The starting design is a nanobody set against a largely helical face of a DUF3572 domain-containing protein from Methylocapsa. All structures and binding changes described here are computed, and none has been confirmed by measurement.

Target: MENGSSPISRSKSSPLTKEAAESIAIDVLTFIGAERVRLERFMTLSGLTPEGLRAAAEESGFLAAVLDHLAADEPMLLAFAANGGHDPSIVARARERLAPTTDDR

Starting nanobody: QVQLVESGGGLVQPGGSLRLSCAASGFTLSDAMVNWYRQVPGQGLEWVTSINWVGKTLYADSVKGRFTVSRDNPKSTVSLQMNSLKPEDTGVYYCMALVFEDFLTIHWGQGTQVTVSS

Numbering runs sequentially along each chain, without an antibody scheme. The binder's CDR3 lays hydrophobic side chains over target L29, T30, L39 and F62, while CDR2 reaches target E22, A57 and E58. The framework joins in: Y37 hydrogen-bonds to target D27, W47 rests on target S23 and I26, and K64 pairs with target E19.

The first design makes three CDR3 replacements, D102W, F103V and I106N. D102 sits near the like-charged target E51, F103 covers target R36, L39, M43 and P50, and I106 lies on target T30, G33 and A34. Here the prediction is that binding is down. No reliable pose emerges; losing hydrophobic surface at two positions may outweigh any relief of charge repulsion.

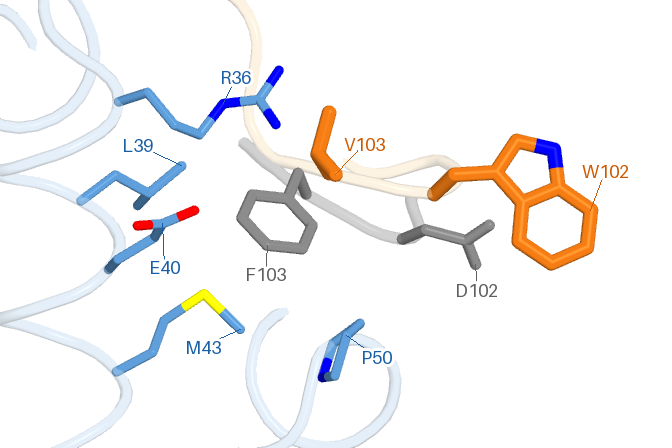
F103V and D102W overlaid on the earlier pose near target R36, L39 and P50, with old side chains gray, new ones orange and target residues blue. Only one of the repeated predictions is pictured each time, with dashes for its possible hydrogen bonds; only those that persist from model to model count as bonds in the text.

Next come L98I, E101Y and L104H, also in CDR3. Both leucines touch target L29, L104 also meets target L39, and E101 grazes target P50 and R54. Predicted binding deteriorates sharply. The model cannot place this binder with confidence, though a polar histidine plausibly suits that leucine patch poorly.

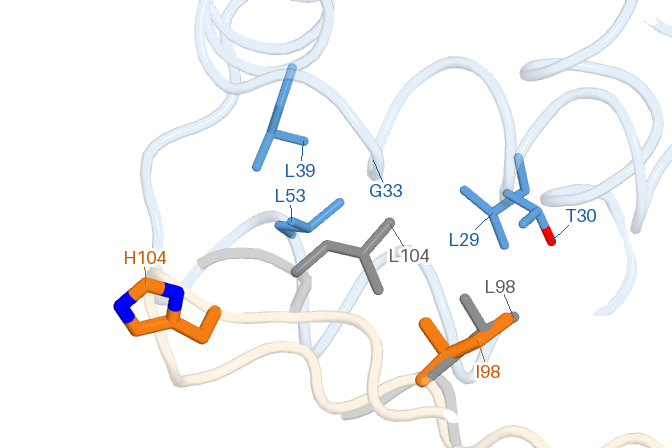
L104H and L98I overlaid on the earlier pose beside target L29, T30 and L39.

W53F trims the CDR2 ring lying on target A57 and E58, and comes with L104I over target L29 and L39. The computed effect on binding is strongly favorable, and this becomes the baseline. F53 adds target R54, I104 lies against target G33, L39 and L53, and binder S30 gains a backbone hydrogen bond to target R54. The smaller ring may let the loops settle closer, but either replacement could be responsible.

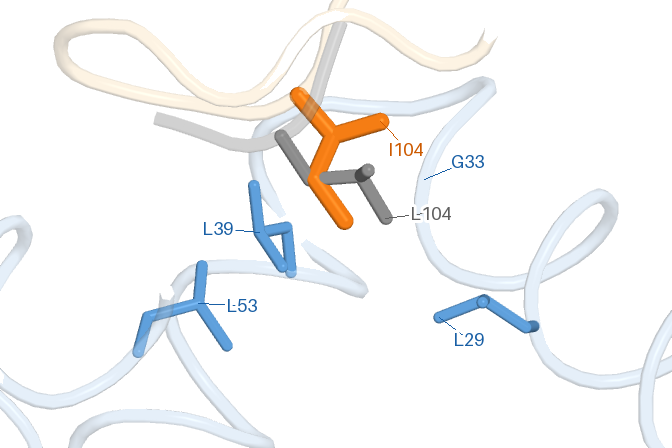
L104I among target L29, G33, L39 and L53.

S50G and Y59T replace CDR2 residues that only brush target I26 and E19, respectively, while I106L alters the contact with target T30 and A34. This design likely ranks far below the baseline as a binder. Its pose is uncertain, so contacts offer no explanation.

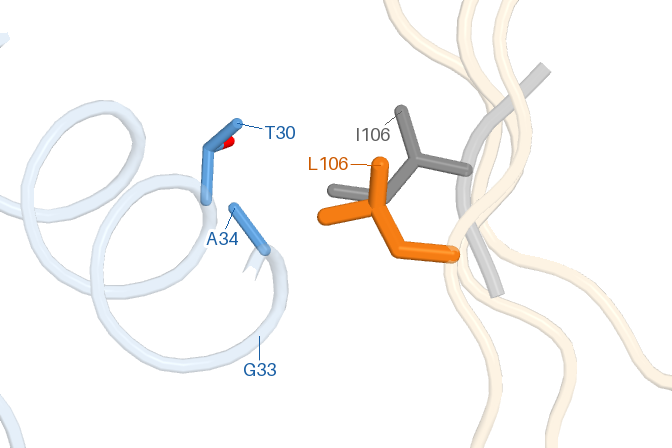
I106L beside target T30, G33 and A34.

S50W, N52Y and L58Y put aromatics into CDR2, where S50 skims target I26, N52 has no steady partner and L58 rests on target E22. In the model, the set appears highly detrimental to binding. W50 packs against target I26, Y58 keeps target E22 and Y52 makes only glancing contacts. Binder D61 loses its packing on target T17 and I104 leaves target G33, suggesting that the bulk disturbs the seating.

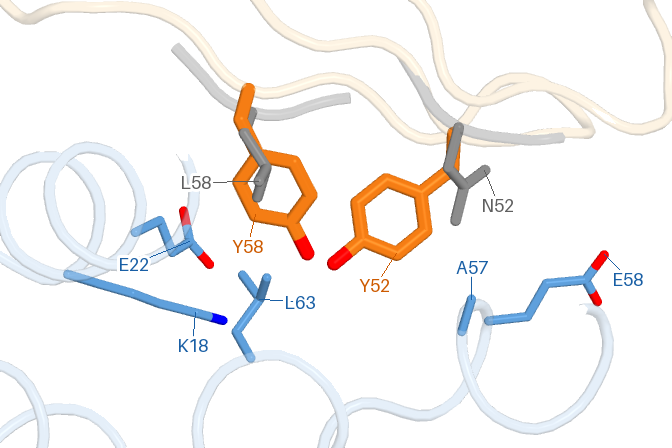
L58Y and N52Y near target E22, A57, E58 and L63.

D31Y removes a CDR1 salt bridge to target R54, and D102L replaces a residue barely reaching target P50. The computed call is that binding is far down. No dependable pose is found; the missing charge pair is one plausible cause.

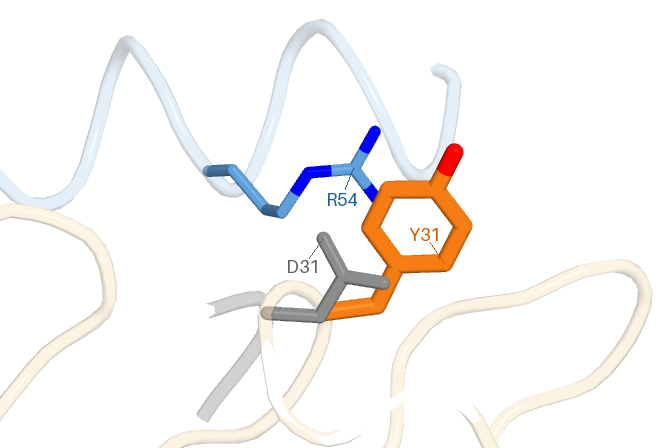
D31Y beside target R54.

D31W replaces the same salt-bridging aspartate, alongside S50V near target I26 and F53L over target R54, A57 and E58. Modelled binding deteriorates. W31 lies on target R54 and V50 on target I26, but L53 keeps only target E58. Target R54 also trades its hydrogen bond to the binder's S30 backbone for one to the F100 backbone. The new packing apparently fails to repay the losses around this arginine.

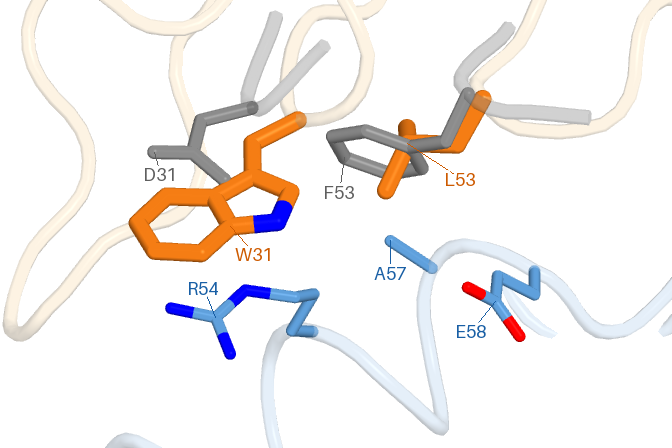
F53L and D31W with target R54, A57 and E58.

Another design combines D31W with F53D and I104L, changing both of those partners of target R54 and the residue on target G33, L39 and L53. The predicted effect is severely detrimental. There is no trustworthy pose, but an aspartate facing target E58 could add repulsion to the loss of the salt bridge.

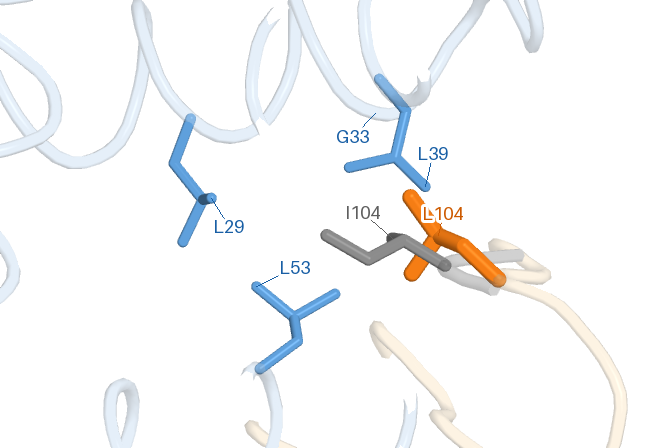
I104L overlaid on the earlier pose among target L29, G33, L39 and L53.

F100W and F103E replace the CDR3 phenylalanines. F100 lies on target L53, R54 and A57, and F103 on target R36, L39, E40 and M43. The binder is expected to rank well below the baseline. It finds no convincing pose; tryptophan may be too large, and glutamate would put charge near target L39 and E40.

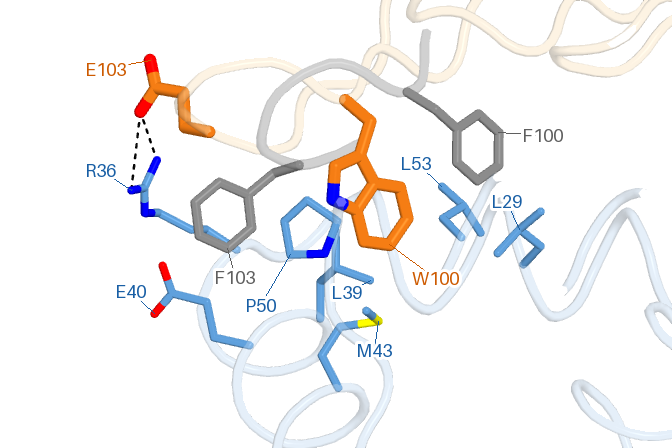
F100W and F103E near target R36, L39, E40, M43 and L53.

F53L now comes with K56R and I106V. F53 covers target R54, A57 and E58, K56 in CDR2 has no steady contact, and I106 touches target T30 and A34. The combination appears beneficial to predicted binding and is carried forward. With D31 present, L53 keeps all three partners. R56 hydrogen-bonds to the target E58 backbone and rests on target S60, while V106 meets target G33. Arginine's reach and extra hydrogen-bond donors may help, though its share is not isolated.

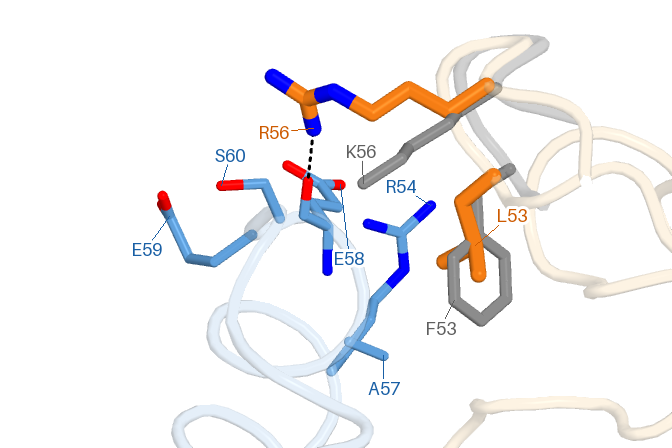
F53L and K56R along target R54, A57, E58 and S60.

L53F, V54L and I104L follow. Binder L53 spans target R54, A57 and E58, V54 touches target E58, and I104 contacts target L29, G33, L39 and L53. By prediction, binding is steeply down. The pose shifts: F53 keeps only target A57, L54 adds target I26, L104 is left grazing target E40, M43 and P50, and binder W47 loses target I26. Enlarging two neighbors in CDR2 may lever the binder out of place.

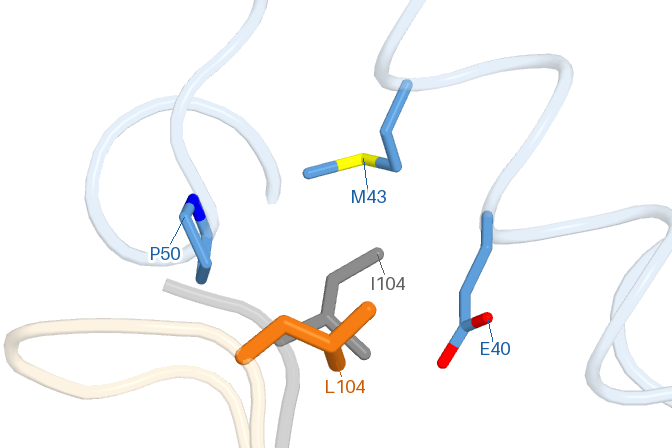
I104L near target E40, M43 and P50, with the old binder laid onto the new pose.

Y59W enlarges a residue that just reaches target E19, and I104A shortens the one among target L29, G33, L39 and L53. Computed binding deteriorates greatly. W59 gains nothing and A104 retains only target L39. Binder Y37 picks up a hydrogen bond to target T30, but alanine probably leaves the hydrophobic patch underfilled.

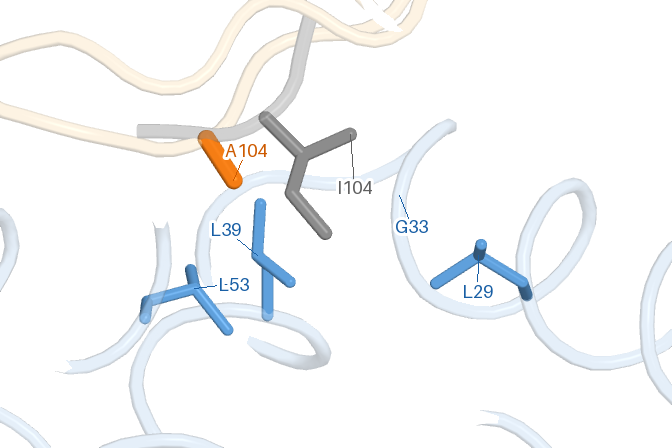
I104A among target L29, G33, L39 and L53.

M33F in CDR1 and E101G in CDR3 replace residues that scarcely touch target L63 and P50, respectively, while I104L revisits the patch around target L29 and L39. The modelled effect is strongly favorable, giving a new baseline. F33 packs against target I26 and L63, and L104 holds target L29, G33 and L39, although binder F103 loses target L39. The new ring is an attractive explanation, but glycine could also ease the loop's turn.

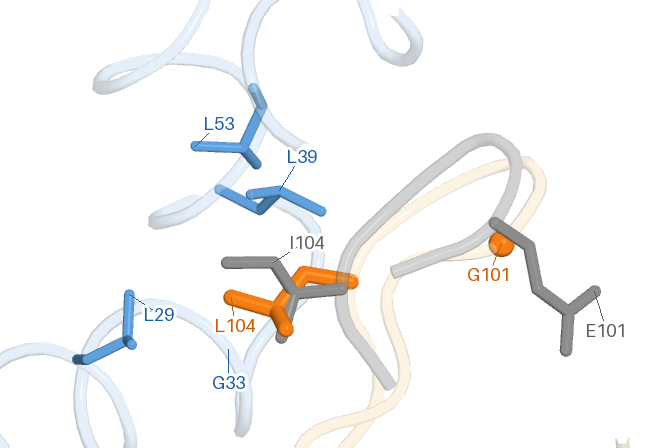
I104L and E101G, with target L29, G33, L39 and L53.

L58F, Y59S and F100M change the residues resting on target E22, grazing target E19 and covering target L53, R54, A57 and F62, respectively. This binder likely ranks far beneath the baseline. F58 adds target I26 and L63, and M100 keeps the old ring's partners. However, binder L53, D61 and F103 lose packing on target R54, E19 and R36, hinting at a looser fit overall.

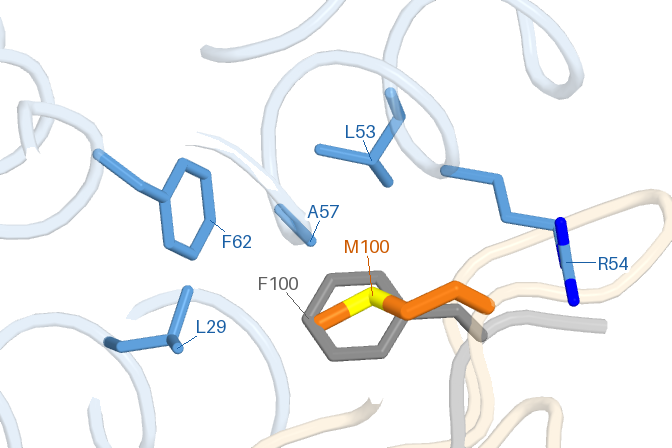
F100M among target L29, L53, R54, A57 and F62.

L53T, L98I and F100L alter the binder's contacts with target R54, A57 and E58, with target L29 and T30, and with target L53, R54, A57 and F62, in that order. They appear very detrimental to computed binding. T53 hardly reaches target E58, I98 drops target T30, and L100 gives up target A57 and F62. Despite new hydrogen bonds to target R54 and T30, the thinner packing seems costly.

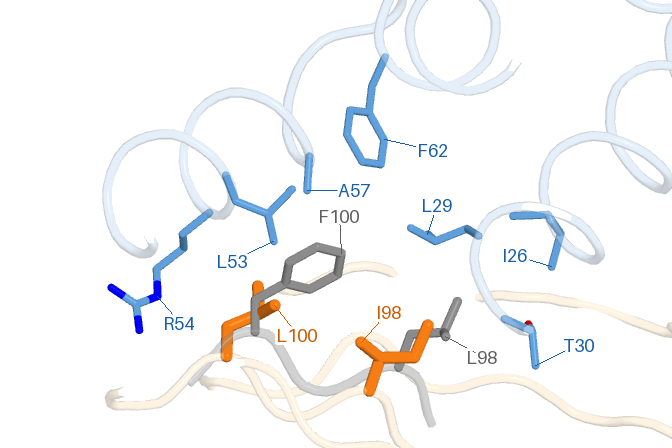
F100L and L98I near target L29, T30, R54, A57 and F62.

R56D, D102L and L104D replace the arginine on target E58 and S60, the aspartate skimming target P50, and the leucine on target L29, G33 and L39. The prediction has binding far down. None of the new residues holds a steady contact. Aspartate presumably suits neither the acidic loop nor the hydrophobic patch.

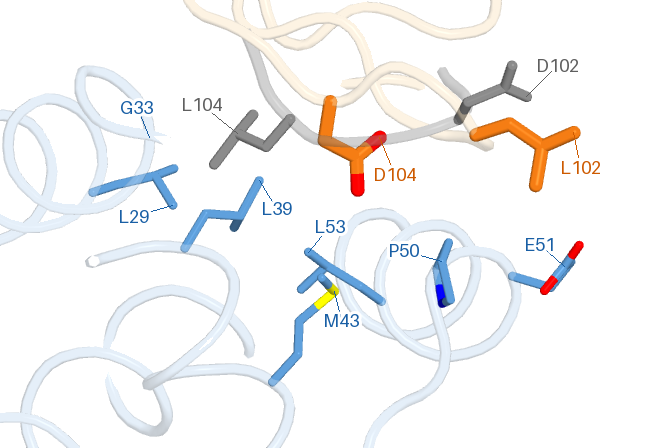
L104D and D102L near target L29, L39, P50 and E51.

The best design overall carries M33F, W53L, K56R, E101G and I106V, with leucine restored at 104. It has a confidently modelled interface and is predicted to bind far better than the start.

Final nanobody: QVQLVESGGGLVQPGGSLRLSCAASGFTLSDAFVNWYRQVPGQGLEWVTSINLVGRTLYADSVKGRFTVSRDNPKSTVSLQMNSLKPEDTGVYYCMALVFGDFLTVHWGQGTQVTVSS

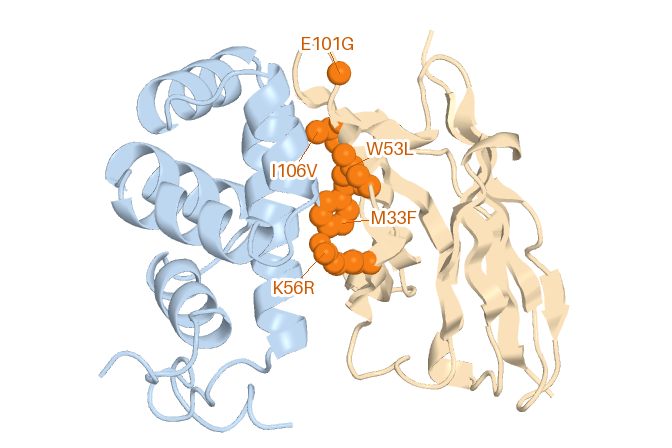
The final complex, with the target pale blue, the binder pale orange and side chains that differ from the start as orange spheres.

For this target, the predictions favor well-fitted hydrophobic side chains: phenylalanine at binder 33 against target I26 and L63, phenylalanines at 100 and 103, leucine at 98, valine or isoleucine at 106, and leucine or isoleucine at 104 over target L39. Position 53 takes leucine or phenylalanine, depending on its surroundings. Around these, the models favor binder D31 paired with target R54 and R56 on the target E58 backbone, with framework Y37, W47 and K64 retained. They disfavor crowding CDR2 with extra bulk, small or polar residues at 103 and 104, and acids facing target E58. Since every design changes several residues at once, these preferences are inferences from combinations.